The target is a DUF2218 domain-containing protein from Kribbella.

Target sequence: MAVVEALVETDRAARYVEQLSRHFGHMPGGMRLLAETPEELVIDLGGATWRIRAEDGGLALRVEADAERLDEVSAHVAERIEQIGRRDGLAVRWQPATD

Starting binder sequence: SPEERAEIEAEEYEVIVEIFFLQFVLAMKTSNLRRGAAKAGGEGAERAARRRIRRLRRQFGRYLRAARRRLRAVRAR

Computed backbone of the complex, before any changes:
């Protein structure tokens, strides 16, 4: 397993966590939530895990996947965050991380 | 009115987010099926995965078409 992390700068992090929680919990064929609080989501992507946490500086993102899948999975996560946050100019820049 | 316009814009945003989530979920489920077939190995596993992916694409295609129709209706208001 390999890991990437990003801090997406925004002053609306808690609102994004709430919005994402609603969509993941109510979508047909949705993904399984492993953890859900007002400040954090942990989402099972199928052989990969996506963690989203609201912090003072923004959204803390973390993706763990098999090394050969990490680029694909993290690219999909980044694309969706940037699409949802387009009005706020959200940008995801991944950094390698250790478990 | 400003209130009505705000309601329309909120609905538009919710439908756009739903479309993005449907695309995301389809991509992740497809990726996981391919991963499972690669781990199992063999032509039988690959063929089974391709069949499941085709069904999944048809299912999500229906969801996406319905959501896109809703988006067009909201934008026409």
């Amino acid at each position: 397993m390999a890991v990437v992390e990003a801090l997406v700068e925004t002053d609306r992090a808690a609102r994004y966590v709430e919005q994402l929680s609603r969509h993941f919990g109510h979508m047909p064929g949705g993904m399984r939530l492993l953890a859900e609080t007002p400040e954090e989501l942990v989402i099972d992507l199928g052989g990969a895990t996506w963690r989203i946490r609201a912090e003072d500086g923004g959204l803390a993102l973390r993706v763990e996947a098999d090394a050969e899948r990490l680029d694909e999975v993290s690219a999909h996560v980044a694309e969706r965050i940037e699409q949802i946050g387009r009005r706020d100019g959200l940008a995801v820049r991944w950094q390698p991380a250790t478990d | 009115s400003p209130e009505e316009r705000a309601e329309i814009e909120a609905e538009e945003y919710e439908v756009i987010v739903e479309i993005f989530f449907l695309q995301f979920v389809l991509a992740m489920k497809t990726s996981n099926l391919r991963r499972g077939a690669a781990k199992a190995g063999g032509e039988g596993a690959e063929r089974a995965a391709r069949r499941r992916i085709r069904r999944l694409r048809r299912q999500f295609g229906r969801y996406l078409r319905a959501a896109r129709r809703r988006l067009r209706a909201v934008r026409a208001r």

All structures and effects here come from computation, not from experiment.

The first mutant, with binder edits Leu22 to Met and Val25 to Phe, has lower predicted affinity than the start. Met22 only grazes target Met27, against which leucine packed. Phe25 reaches beyond target Met31 to Phe24, Met27 and Gly30, but the binder's own Phe24 loses contact with target Phe24. Crowding is plausible, although either edit could be responsible.

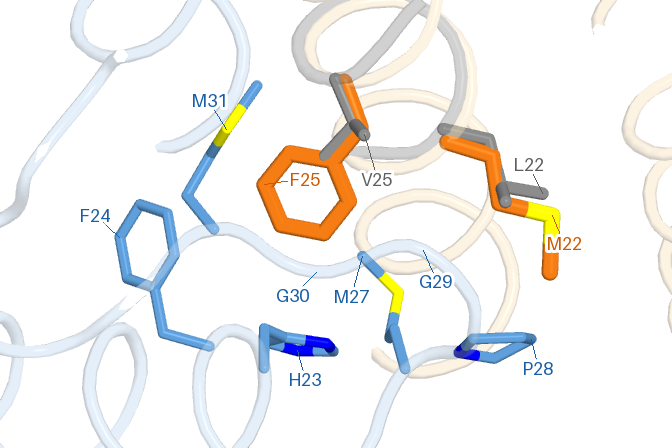
Val25 to Phe and Leu22 to Met near target Met27 and Met31, with old side chains gray, new ones orange and target residues blue. Only one of the repeated predictions is pictured each time, with dashes for its possible hydrogen bonds; the description keeps to bonds found in a majority of the models.

Relative to the running best, still the start, Glu18 to Tyr is predicted to bind about the same. The ring rests on target His23 and Pro28 where glutamate lay against Met27, apparently an even trade.

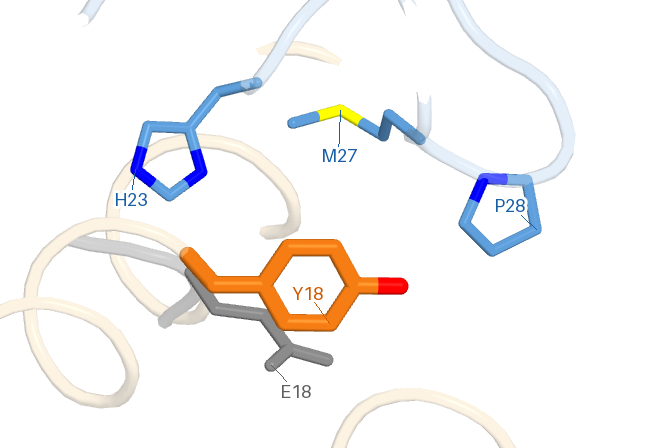
Glu18 to Tyr near target His23, Met27 and Pro28.

The mutant pairing Glu14 to Asp with Lys29 to Ile is dropped, as its modelled binding is worse. Glu14 hardly reached target His23, whereas Asp14 forms a salt bridge with target Arg22, and Ile29 keeps lysine's contact with target Gly29. Packing lost elsewhere, on target Met27 and Phe24, may outweigh the new charge pair.

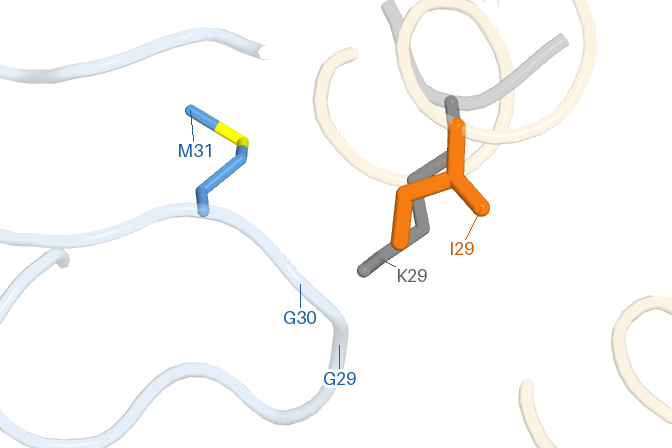
Lys29 to Ile near target Gly29, Gly30 and Met31.

Phe21 to Gln with Gln23 to Asp leaves computed binding steady. Gln21 gives up the ring's contacts with target Leu20, Met27 and Ile84, but stays against His23 and Phe24 and hydrogen-bonds to Arg80, which may compensate. Asp23 loses glutamine's marginal contact with that arginine.

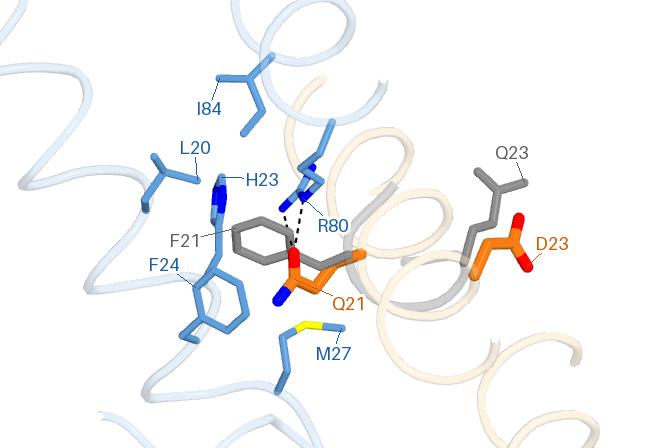
Phe21 to Gln and Gln23 to Asp near target His23, Phe24 and Arg80.

Together, Phe20 to Leu and Ser31 to Ala make little difference to predicted binding. Leucine preserves the backbone hydrogen bond to target Arg80 and the packing on Gln83. Alanine cannot make serine's hydrogen bonds to target Arg69 and Glu72, but binder Asn32 picks up Arg69, perhaps covering the loss.

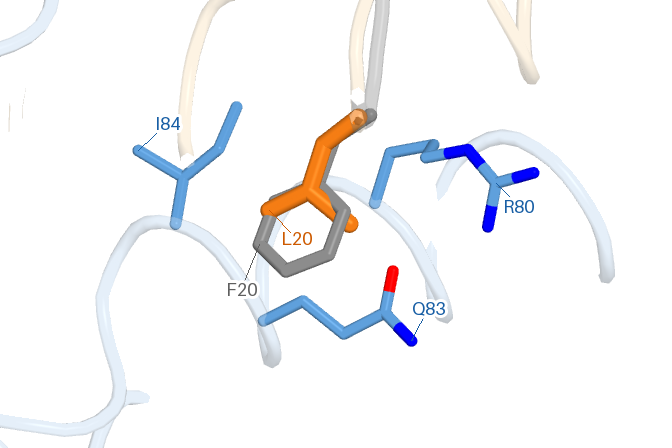
Phe20 to Leu near target Arg80, Gln83 and Ile84.

With Val25 to Asp applied, binding is expected to be greatly reduced. Aspartate still lies against target Met31, as valine did. The likely cost is stripping water from a carboxylate and offering it only a nonpolar neighbour in return.

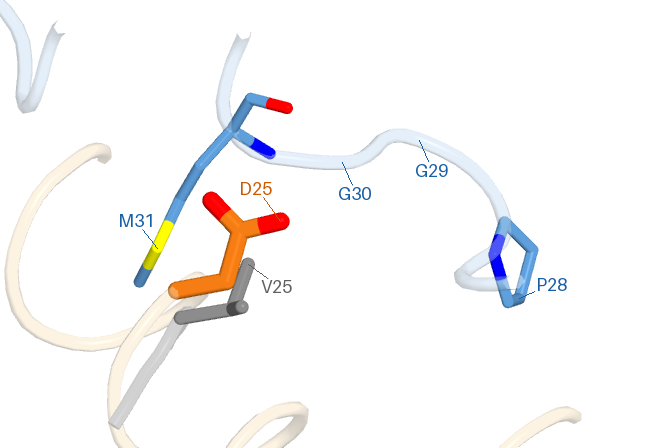
Val25 to Asp beside the target loop from Pro28 to Met31.

The Arg35 to Glu mutant has predicted affinity similar to the running best. It still packs against target Arg69, but the salt bridge to Asp66 gives way to like charges near Asp66 and Glu68. This target patch carries both signs, so either charge probably meets some repulsion.

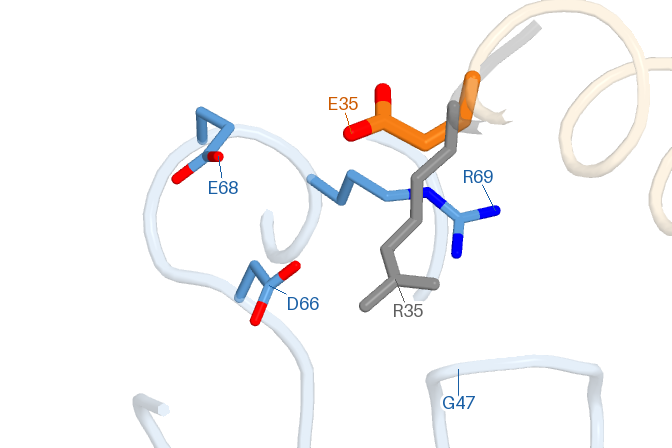
Arg35 to Glu near target Asp66, Glu68 and Arg69.

Relative to the running best, Glu18 to Pro is predicted to bind worse. Its contact shifts from target Met27 to His23. Proline lacks the amide hydrogen that helical bonding needs, so it may disturb the binder's first helix, which carries most of the interface.

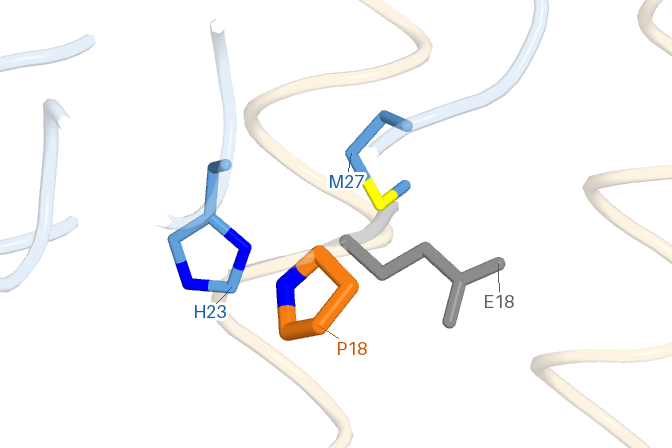
Glu18 to Pro near target His23 and Met27.

The mutant combining Phe20 to Leu and Met28 to Ile binds better in the model and becomes the running best. Binder Leu20 keeps phenylalanine's contacts with target Arg80 and Gln83 and adds Ile84. Ile28 holds on to target Met31, Leu45 and His76 while letting go of Val73. Compact, branched side chains may fit these surfaces more easily, but neither edit appears alone, so credit stays with the pair.

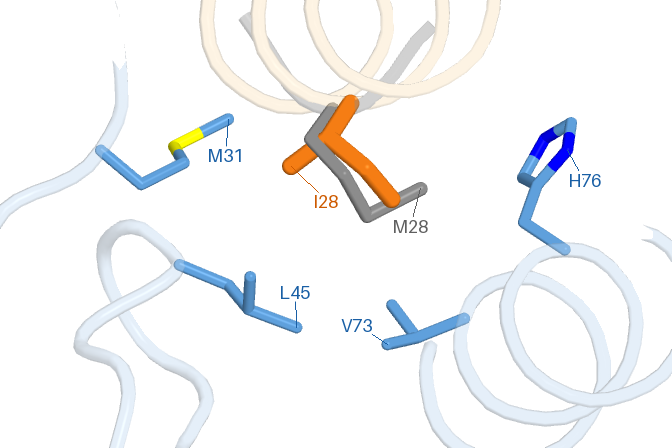
Met28 to Ile among target Met31, Leu45, Val73 and His76.

After Gly36 to Ala, computed binding holds steady. Alanine generally suits a helix better than glycine, but neither residue makes lasting contact with the target, and the edit is not kept.

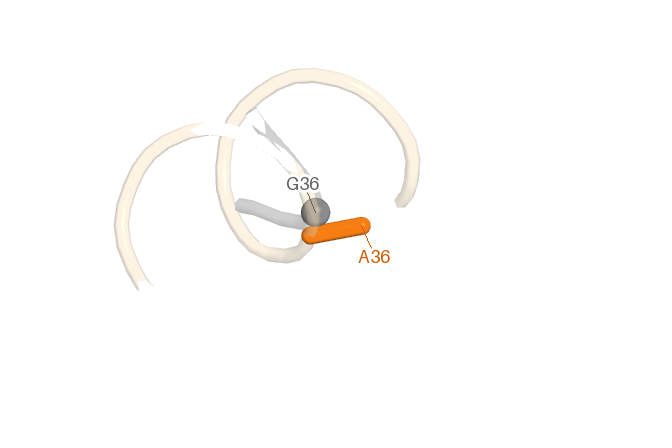
Gly36 to Ala, with no target residue close enough to draw.

Arg35 to Tyr makes the design a better predicted binder and is carried forward. In the previous running best, arginine formed salt bridges with target Asp66 and Glu68 but sat near the positive Arg69. Tyrosine hydrogen-bonds to both acids and packs against them and Arg69. A neutral, polar ring plausibly satisfies this mixed patch without repulsion.

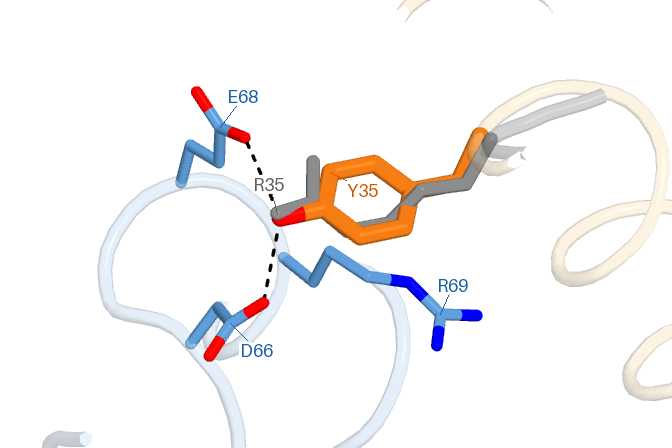
Arg35 to Tyr near target Asp66, Glu68 and Arg69.

With Phe24 to Trp and Tyr63 to Phe applied, expected binding falls sharply. Trp24 gains a hydrogen bond to the backbone of target His76 but loses phenylalanine's packing on Leu45 and Val77, suggesting a poorer fit. On the binder's second helix, Phe63 retains target Pro28 and adds Gly29. This mutant cannot separate the two effects.

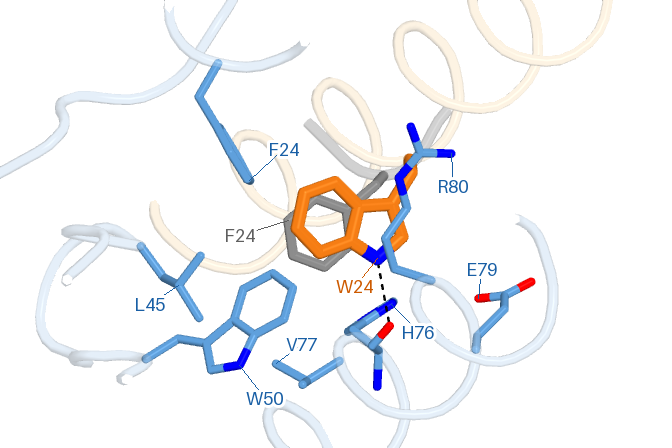
Binder Phe24 to Trp among target Leu45, Trp50, His76 and Val77.

For Phe21 to Leu with Val25 to Glu, predicted affinity is far below the running best. The original residues packed against a largely nonpolar target surface that includes Phe24, Met27 and Met31. The mutant cannot be placed reliably, so its contacts are unknown, though the result recalls the earlier acid at binder position 25.

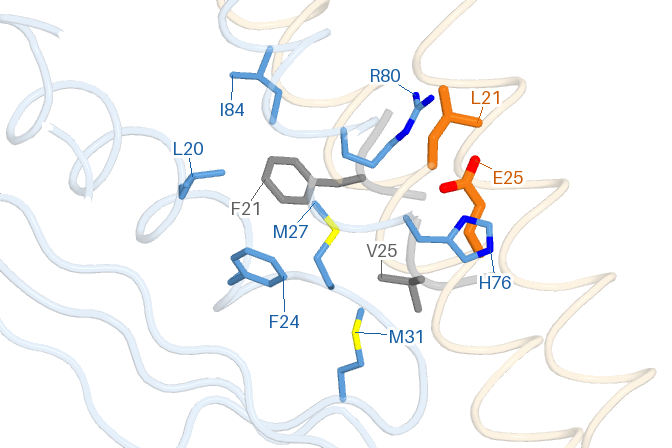
Phe21 to Leu and Val25 to Glu, with target Phe24, Met27 and Met31.

Phe21 to Ile with Val25 to Arg is predicted to bind far worse than the running best. The binder docks differently: Ile21 has no stable contact, and Arg25 pairs with target Glu72 in place of valine's packing on Met27 and Met31. A salt bridge seems a poor substitute for the original hydrophobic fit.

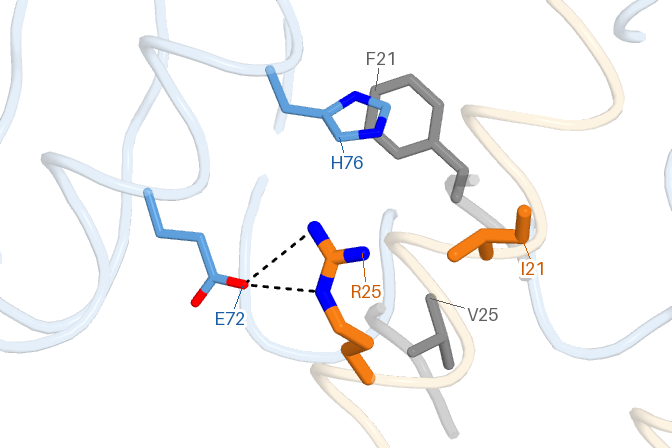
Phe21 to Ile and Val25 to Arg, with target Glu72 and His76 and the old binder laid onto the new pose.

The Glu18 to His mutant brings no real gain or loss in modelled binding and is set aside. Histidine settles against target His23, which glutamate only brushes in the running best. As with tyrosine here, a ring contact appears to add little.

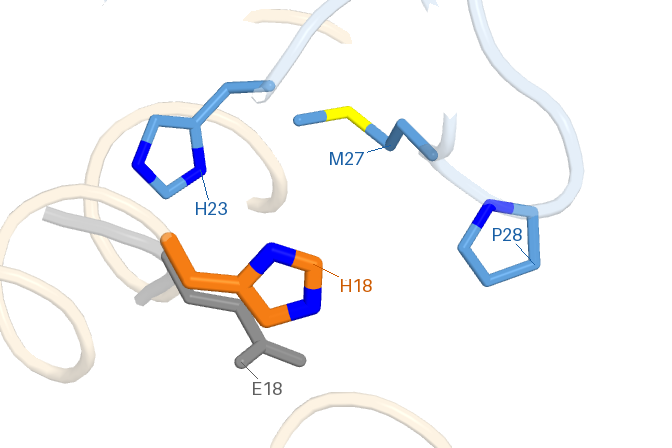
Glu18 to His near target His23, Met27 and Pro28.

With Phe21 to Leu alone, computed binding improves, giving a new running best. Leucine touches the same target residues as phenylalanine: Leu20, His23, Phe24, Met27 and Ile84. These contacts do not explain the gain, though the smaller side chain may fit with less strain. The result points to Val25 to Glu as the damaging edit when the two were paired.

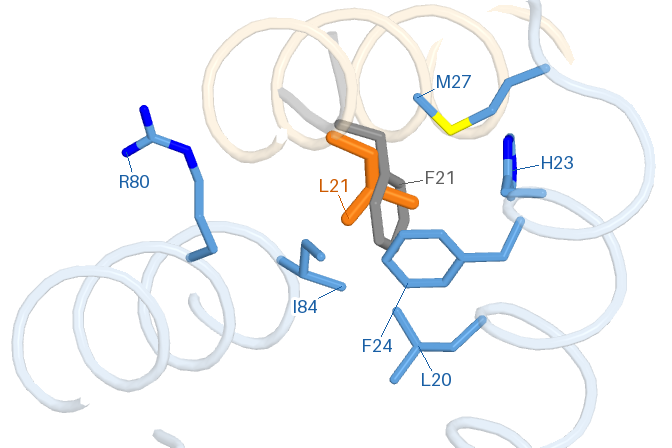
Phe21 to Leu among target Leu20, His23, Phe24, Met27 and Ile84.

Phe24 to Trp by itself makes predicted binding far worse. The hydrogen bond to the backbone of target His76 returns, but contact with Val77 is again lost, and binder Leu20, Ala27 and Tyr35 each lose some packing. The larger ring probably wedges the surfaces apart, and could account for the earlier drop without any contribution from Tyr63 to Phe.

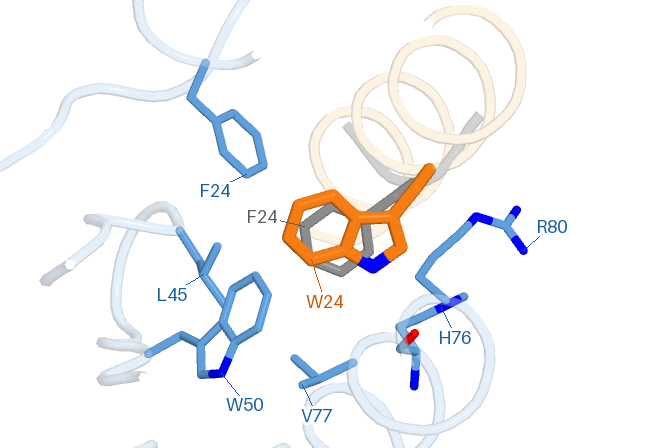
Binder Phe24 to Trp among target Phe24, Trp50, His76 and Val77.

The best design overall carries Phe20 to Leu, Phe21 to Leu, Met28 to Ile and Arg35 to Tyr, and is predicted to bind far better than the start.

Final binder sequence: SPEERAEIEAEEYEVIVEILLLQFVLAIKTSNLRYGAAKAGGEGAERAARRRIRRLRRQFGRYLRAARRRLRAVRAR

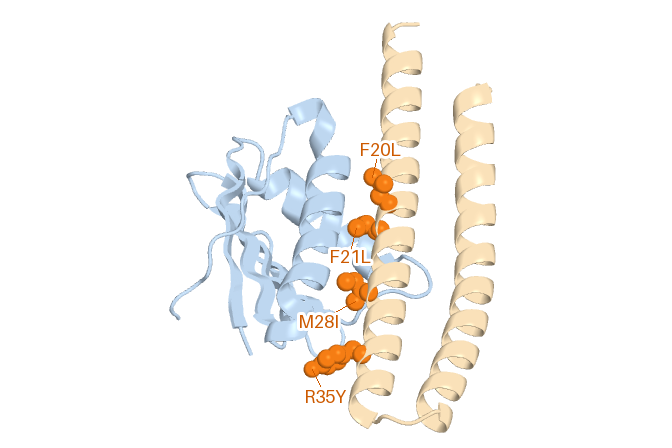
The final complex, with the target pale blue, the binder pale orange and side chains that differ from the start as orange spheres.

The predictions favor a binder helix with a nonpolar face of carefully sized side chains. At its centre, binder Phe24 sits among target Phe24, Leu45, Trp50, His76, Val77 and Arg80. Around it, the preferred binder residues are leucine at 21, a small hydrophobe such as valine at 25, and Leu20 together with Ile28. Polar residues flank this face: binder Tyr13 and Glu14 hydrogen-bond to target Gln19 at one end, while Ser31, Asn32 and Tyr35 meet the target's charged stretch from Asp66 to Glu72 at the other. There, neutral tyrosine at 35 is favored over a charged residue.

Binder position 18 tolerates tyrosine or histidine without benefit, but not proline. Above all, the predictions argue against tryptophan at binder position 24 and charge at 25, even when these offer a new hydrogen bond or salt bridge.